Target, a BrnT family toxin from Planktothricoides: MQLRFEWHEEKAENNLKKHGISFEEAKTVFNDPLSITIADSQHSDNEDRYIDIGRSSQGQLLVVVYTERQANIRIISCRKATKTERKIYEQS

Starting binder, a nanobody: QVQLQESGGGLVQAGGSLRLSCAASGSLYSFHRMGWYRQAPGKQREFVAISKRWQIFYAGSVKGRFTISRDNAKNTVYLQMNSLEPEDTAVYYCNVNLGIGNYWGQGTQVTVSA

Predicted complex (target, then binder):
Amino acid sequence: MQLRFEWHEEKAENNLKKHGISFEEAKTVFNDPLSITIADSQHSDNEDRYIDIGRSSQGQLLVVVYTERQANIRIISCRKATKTERKIYEQS
Amino acid sequence: QVQLQESGGGLVQAGGSLRLSCAASGSLYSFHRMGWYRQAPGKQREFVAISKRWQIFYAGSVKGRFTISRDNAKNTVYLQMNSLEPEDTAVYYCNVNLGIGNYWGQGTQVTVSA
């Protein structure tokens, strides 16, 4: 089954302006078999939040913050990985 | 800390089947990356099958013949290997990535004779 993504368009526009990364590119990180997932506050109000470190279809190493909503992945933000995050990914 | 124990390896004739198991000593959650890798003598370790929360990935050379599955309640990952051929001969390693830690089993030998 194909993964289903959602996001607020205002957040996507702000993320593109701030970080130079579109959410369309960010969702492609989920096709990286070697991406890693870090749980971020598993007991947040009503939704668990996660962080994936992985390569986009354009070859960039990205950090994608998201929640799971029912059967959808809701993208919250995305940026390029730092040097430390790149090391974590490469050592995974 | 997570310790991983593989089992199910052995010697099998070409065309045969084996099922590998990997039991983890710690709690595993659905969002953890779990998988199988293999390393033949003189070659680099390569991924075989990876189970992620929503998706499963296979190396092209094993697609259609191997099936990965996981039972998170039992902290166990399986690899069903069918239609085995001599080129599948390798040490097979279980891998679990918890995000904050990356853990490997000791490996189990699979040998496929002609």
């Amino acid at each position: 089954m194909q993964l289903r993504f959602e996001w607020h368009e205002e957040k996507a526009e702000n993320n593109l302006k701030k970080h130079g990364i579109s959410f369309e590119e960010a969702k492609t990180v989920f096709n990286d078999p070697l991406s890693i997932t870090i749980a971020d506050s598993q007991h947040s109000d009503n939704e668990d939040r996660y962080i994936d470190i992985g390569r986009s279809s354009q070859g960039q190493l990205l950090v994608v913050v998201y929640t799971e909503r029912q059967a959808n992945i809701r993208i919250i933000s995305c940026r390029k990985a730092t040097k430390t995050e790149r090391k974590i990914y490469e050592q995974s | 800390q997570v310790q991983l124990q593989e089992s199910g390896g052995g010697l099998v004739q070409a065309g045969g089947s084996l099922r590998l198991s990997c039991a983890a000593s710690g709690s595993l959650y659905s969002f953890h990356r779990m998988g199988w890798y293999r390393q033949a003598p003189g070659k680099q370790r390569e991924f075989v099958a990876i189970s992620k929360r929503w998706q499963i990935f296979y190396a092209g050379s094993v697609k259609g013949r191997f099936t990965i599955s996981r039972d998170n309640a039992k902290n166990t990952v399986y690899l069903q290997m069918n239609s085995l051929e001599p080129e599948d001969t390798a040490v097979y390693y279980c891998n679990v990535n918890l995000g904050i830690g990356n853990y490997w089993g000791q490996g189990t030998q699979v040998t496929v004779s002609a």

The site spans the target's 30s loop and nearby strands. The binder's CDR2 gathers around target P33 and reaches toward L3 and E68, while CDR1 meets target L34 and Y50, and CDR3 meets I36 and S92. Numbering runs sequentially along each chain, without an antibody scheme.

Every structure and binding outcome here is computed; nothing is measured. Each step mutates the parent, the best design so far.

## Step 1: I50P

Would I50P disrupt binding to the target?

Prediction: Yes, severely. Binder I50, in CDR2, rests against target P33. With proline, no reliable complex emerges. Proline lacks a backbone NH and may distort the strand supporting this contact.

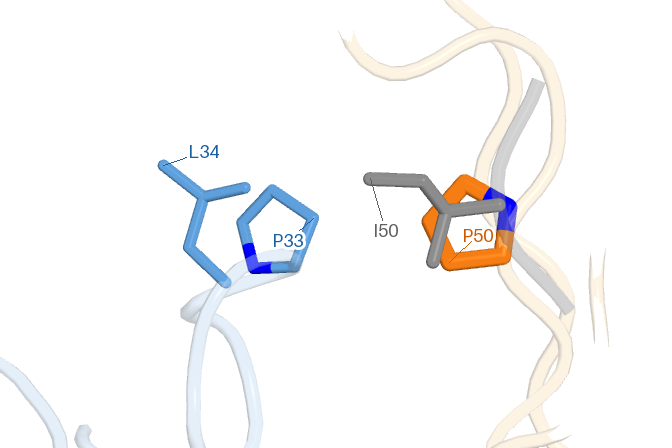
I50P near target P33 and L34, with the old side chain gray, the new one orange and target residues blue. These views use one predicted model apiece and draw its polar contacts as dashes; some don't hold up in repeat predictions, and the text doesn't count them.

## Step 2: F31Y and I100Y

What do F31Y and I100Y do to affinity?

Prediction: They raise it. In CDR3, Y100 lies against target I38 and I88, where isoleucine had no stable contact. In CDR1, Y31 loses phenylalanine's packing on target A39 and Y50. A ring covering two greasy side chains plausibly helps, but neither mutation is isolated. Both carry forward.

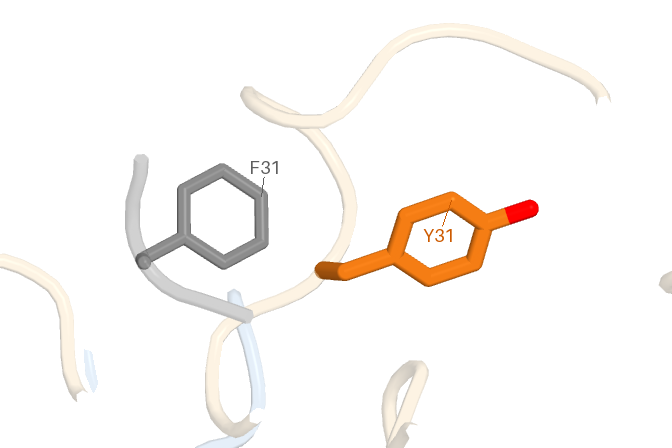
F31Y, with the old binder overlaid on the new pose and no target residue close enough to draw.

## Step 3: R53S, G99R and Y100F

With R53S, G99R and Y100F, which way does binding move?

Prediction: Sharply downward. No dependable pose remains. Serine cannot reproduce binder R53's salt bridge to target E68 or its packing on Y50. Arginine adds bulk where binder G99 skims target I36 to I38, and position 100 loses its hydroxyl. Any of these could contribute.

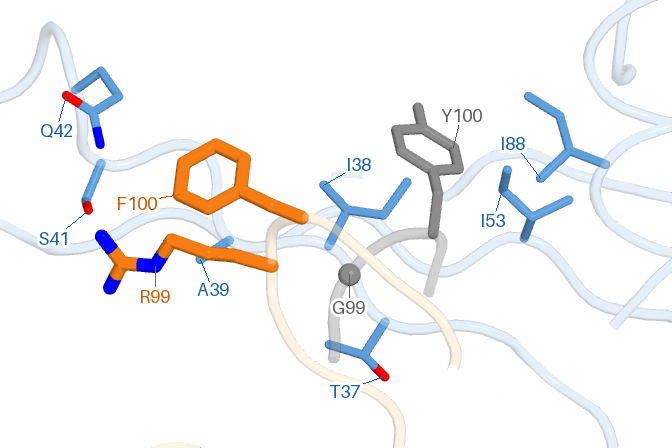
G99R and Y100F near target T37, I38, A39 and I88.

## Step 4: K52S and Y100L

Is the K52S, Y100L variant better than the parent, worse or the same?

Prediction: Much worse. Binder K52, in CDR2, lies along target P33 and hydrogen bonds to S35's backbone and side chain. The shorter serine keeps none of this. L100 retains target I88 but loses I38, so two patches thin out together.

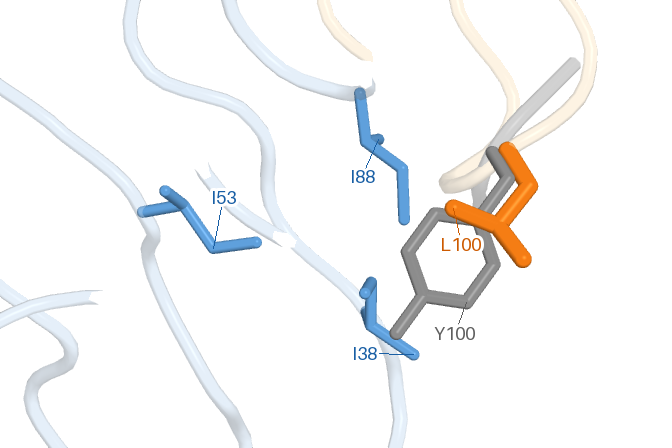
Y100L near target I38, I53 and I88.

## Step 5: I50V, F57W and Y100I

Briefly: I50V, F57W and Y100I, and binding?

Prediction: They impair it. Binder V50 only grazes target P33, and I100 loses the I38 and I88 contacts. W57 keeps phenylalanine's packing on target N31 and P33 and adds a hydrogen bond to N31's backbone. The lost packing may outweigh that gain.

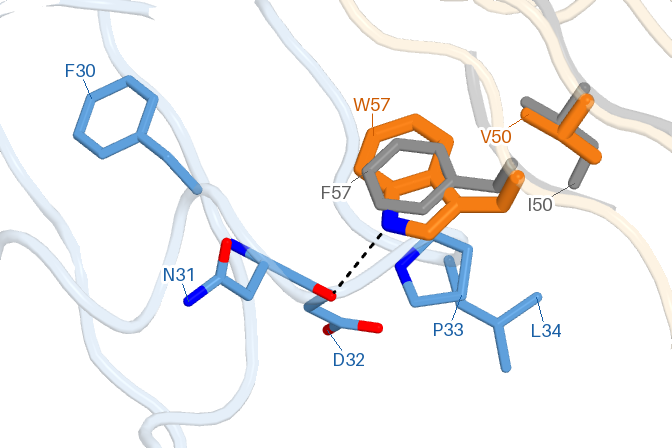
F57W and I50V near target N31, D32 and P33.

## Step 6: G99T and Y100D

Would G99T with Y100D disrupt binding?

Prediction: Yes, it weakens. Binder T99 merely brushes target A39 and Y50, and D100 makes no lasting contact. A carboxylate is an unlikely partner for target I38 and I88, though replacing the flexible glycine could also reshape CDR3.

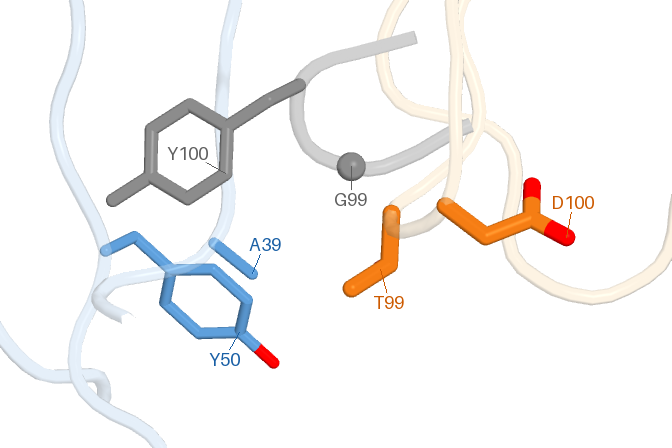
G99T and Y100D, with the old binder overlaid on the new pose, near target A39 and Y50.

## Step 7: I50Y

What does I50Y do to affinity?

Prediction: It lowers it greatly. Tyrosine replaces the binder's compact contact with target P33, and no credible pose results. The ring may be too large. Together with proline, it suggests a position sensitive to shape.

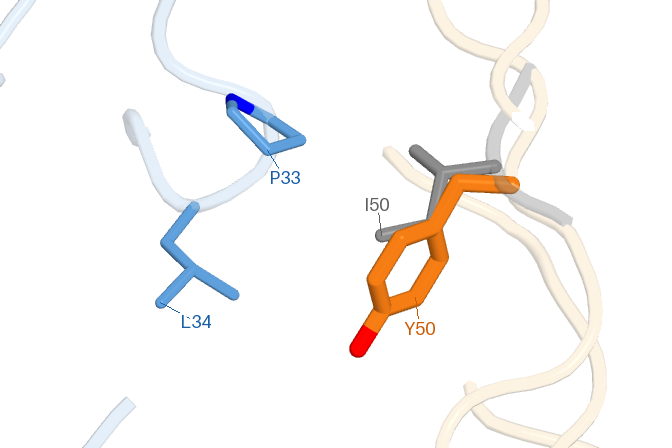
I50Y near target P33 and L34.

## Step 8: R53L and N102D

With R53L and N102D, which way does binding move?

Prediction: Downward. Binder L53 touches target Y66 and E68, but loses Y50 and cannot form arginine's salt bridge. D102 still meets target S92. The missing charge pair is a plausible cause, although aspartate's added charge could matter too.

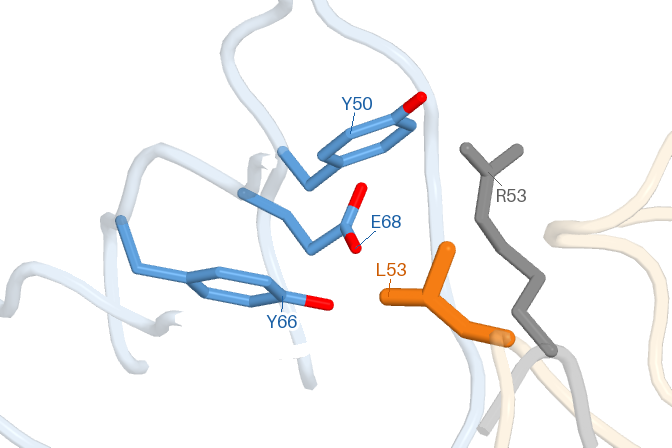
R53L near target Y50, Y66 and E68.

## Step 9: K52I and G99S

Is the K52I, G99S variant better, worse or the same?

Prediction: Far worse. The complex no longer settles convincingly. Isoleucine's side chain cannot make binder K52's hydrogen bonds to target S35, a possible reason. Serine also restricts the CDR3 backbone, so lysine's share is uncertain.

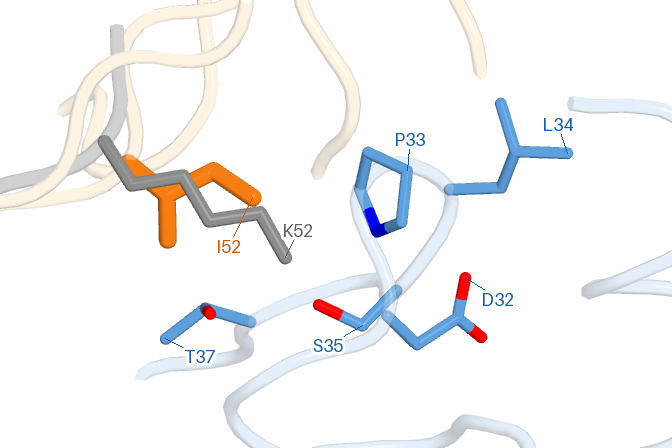
K52I near target D32, P33, S35 and T37.

## Step 10: Y100H

Briefly: Y100H and binding?

Prediction: No real effect. Binder H100 loses steady contact with target I38 and I88, while binder Y31 picks up target T37, and W54 trades target M1 and A71 for F30 and Y66. Tyrosine's packing therefore looks dispensable, which cautions against blaming it alone for earlier losses. The parent keeps Y100.

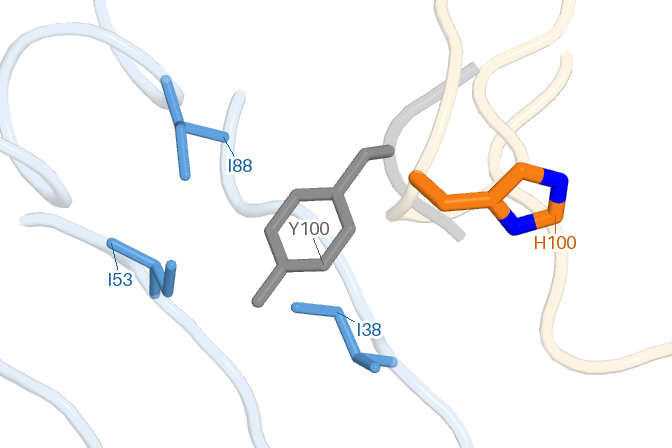
Y100H near target I38, I53 and I88.

## Step 11: N97Q

Would N97Q disrupt binding?

Prediction: No, it enhances binding. In the parent, CDR3's N97 has no stable contact. Glutamine packs against target I36 and hydrogen bonds to T37's backbone, and binder framework residue F47 now meets target P33. One extra methylene apparently brings the amide within reach of the strand. Q97 carries forward.

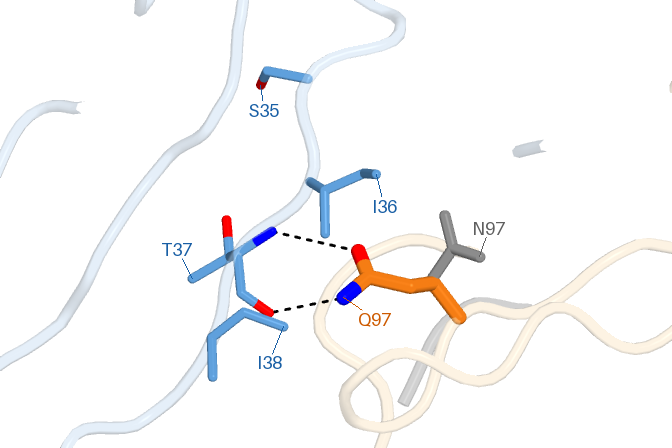
N97Q near target S35, I36, T37 and I38.

## Step 12: R33Q, R53L and W54F

What do R33Q, R53L and W54F do to affinity?

Prediction: They lower it steeply. Binder Q33 loses arginine's hydrogen bonds to the backbone of target L34 and S35. L53 loses the salt bridge to target E68. F54 still packs on target L3 and E68 but lacks tryptophan's hydrogen bonds to E68 and Q70. Three polar anchors vanish at once, so their costs cannot be separated.

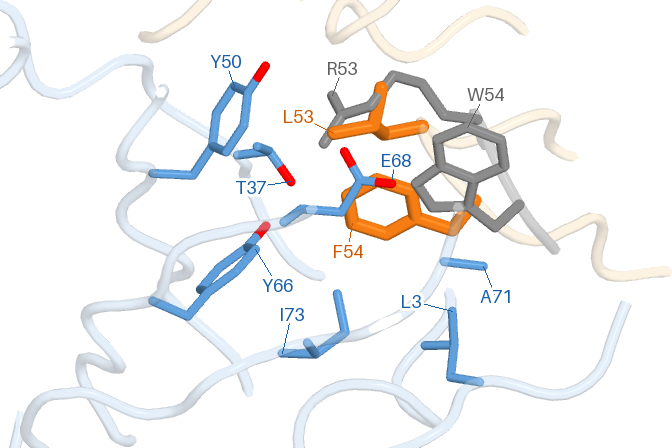
W54F and R53L near target L3, Y50, E68 and I73.

## Step 13: R33G

With R33G, which way does binding move?

Prediction: Far downward. CDR1 loses its hydrogen bonds to the backbone of target L34 and S35, and binder I50 slips off target P33. Arginine's long, hydrogen-donating side chain probably holds this loop in place, though glycine may also loosen the binder itself.

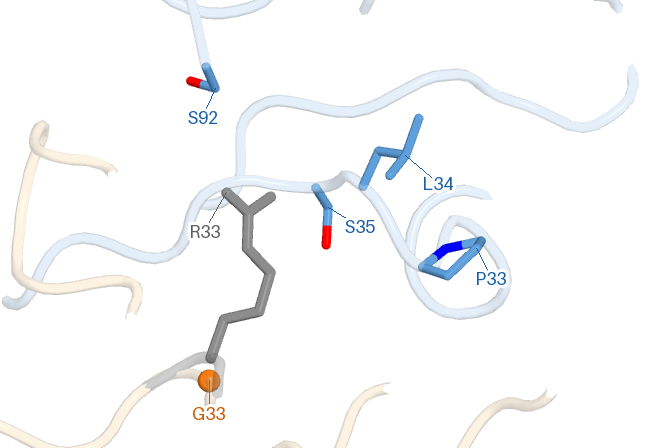
R33G near target P33, L34 and S35.

## Step 14: W54S and Q97V

Is the W54S, Q97V variant better, worse or the same?

Prediction: Much worse. Binder W54 spans target M1, L3, E68, Q70 and A71, whereas serine touches only M1. V97 keeps target I36 but cannot hydrogen bond to T37. Both lost surface and lost polar contacts probably count.

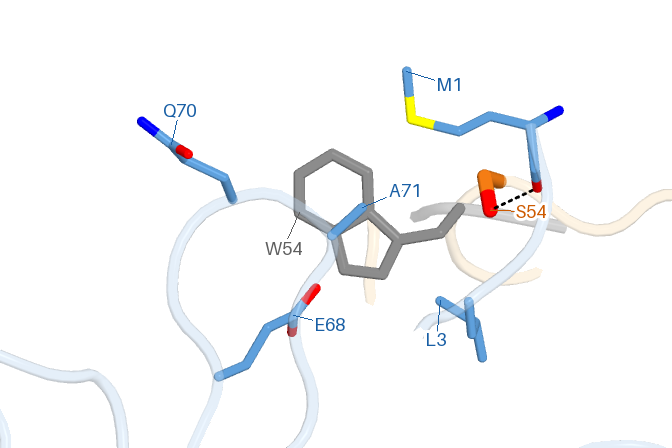
W54S near target M1, L3, E68, Q70 and A71.

## Step 15: Q55R

Briefly: Q55R and binding?

Prediction: It impairs it. Binder Q55, in CDR2, rests on target L3 and hydrogen bonds to F30's backbone. Arginine bonds to target N31 instead, while binder K52 loses target D32 and P33. The longer, charged side chain may unsettle its neighbors.

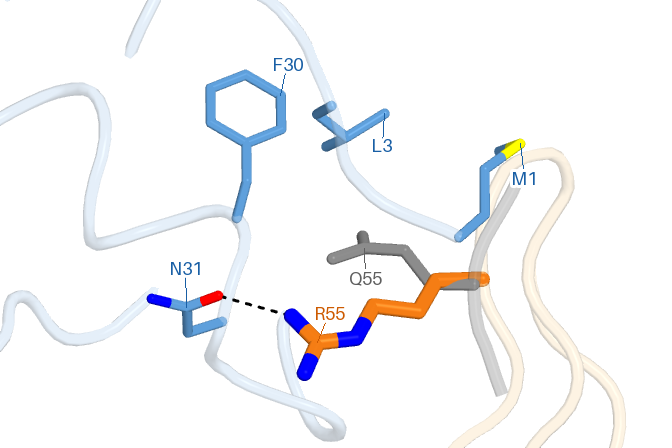
Q55R near target L3, F30 and N31.

## Step 16: R53N, W54S and G99S

Would R53N, W54S and G99S disrupt binding?

Prediction: Yes, heavily. All three new side chains only skim the target. Binder positions 53 and 54 lose their packing and polar bonds around target E68, which may explain the drop. Binder K52 finds a salt bridge with target D52, without rescuing the design.

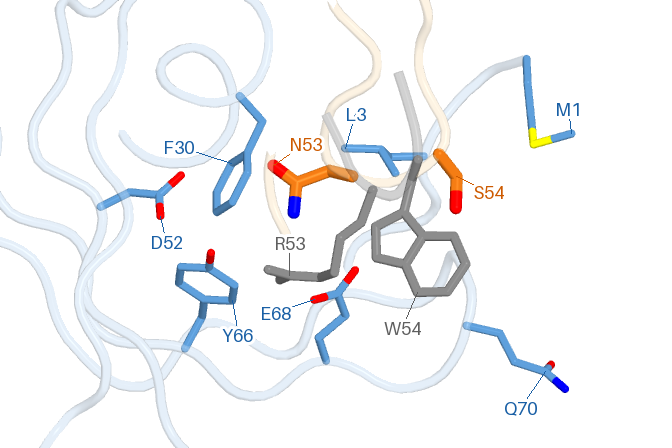
W54S and R53N near target M1, L3, E68 and Q70.

## Step 17: Y29S, W54Y and N102A

What do Y29S, W54Y and N102A do to affinity?

Prediction: They raise it. Binder Y54 preserves tryptophan's whole contact set, including hydrogen bonds to target E68 and Q70's backbone. Like tryptophan, tyrosine combines a ring with a donor. Binder position 29 stays off the interface, and A102 still touches target S92. These unchanged contacts do not explain the gain. All three carry forward.

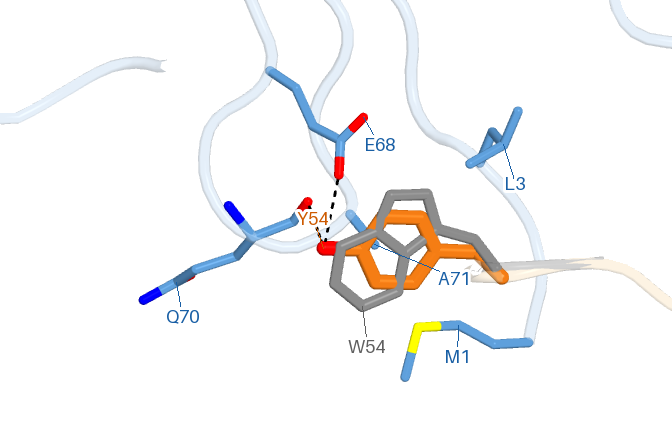
W54Y near target M1, L3, E68, Q70 and A71.

## Step 18: L98K

With L98K, which way does binding move?

Prediction: Neither way, appreciably. Neither leucine nor lysine engages the target steadily from this CDR3 position, so the new charge likely faces solvent. The parent keeps L98.

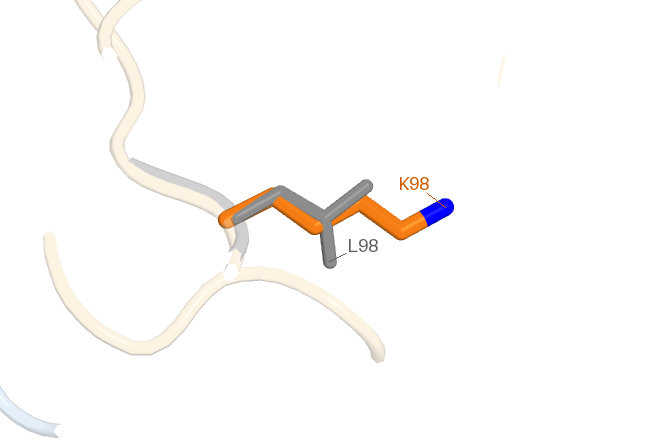
L98K, with no target residue close enough to draw.

## Step 19: H32E and Q55A

Is the H32E, Q55A variant better, worse or the same?

Prediction: About the same. In CDR1, E32 keeps target T37 but loses Y50, and binder A55 gives up target L3 and F30. Binder K52 shifts its bonds toward target S35 and T37, perhaps compensating. Arginine's earlier cost at 55 may thus reflect its own bulk or charge more than glutamine's absence. The parent stays.

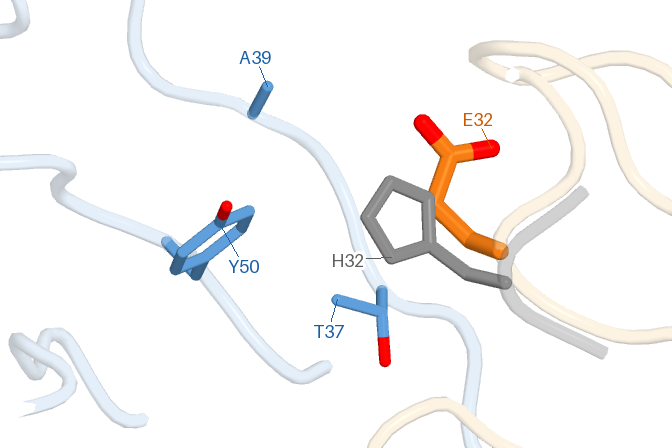
H32E near target T37, A39 and Y50.

## The resulting design

The best design comes from step 17 and carries Y29S, F31Y, W54Y, N97Q, I100Y and N102A. Its interface is modelled with confidence, and it is predicted to bind far better than the start.

Final sequence: QVQLQESGGGLVQAGGSLRLSCAASGSLSSYHRMGWYRQAPGKQREFVAISKRYQIFYAGSVKGRFTISRDNAKNTVYLQMNSLEPEDTAVYYCNVQLGYGAYWGQGTQVTVSA

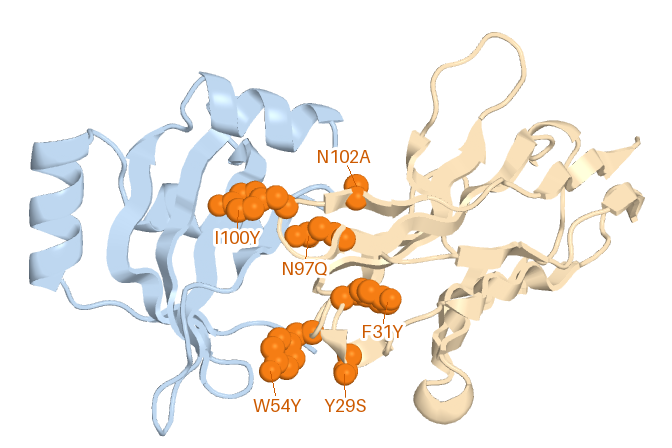
The final complex, with the target pale blue, the binder pale orange and side chains that differ from the start as orange spheres.

## What this target wants

The predictions favor surrounding target P33 with hydrophobic side chains: binder F47, F57 and a compact isoleucine at 50. They also favor long hydrogen-bond donors along the target's exposed backbone: R33 toward L34, K52 toward D32 through S35, and Q97 toward T37. Single mutations support I50, R33 and Q97; the case for K52 rests on combinations.

At binder position 54, the preference appears to be an aromatic with a donor, tyrosine or tryptophan, covering target L3 and bonding to E68 and Q70. R53 seems worth keeping, although it is never changed alone and its salt bridge to target E68 is not a steady feature of the final model.

Binder positions 32, 98 and 100 tolerate some substitution. The predictions argue against proline or tyrosine at 50, glycine at 33 and arginine at 55, and, less certainly, against shrinking 54 or replacing K52 or G99.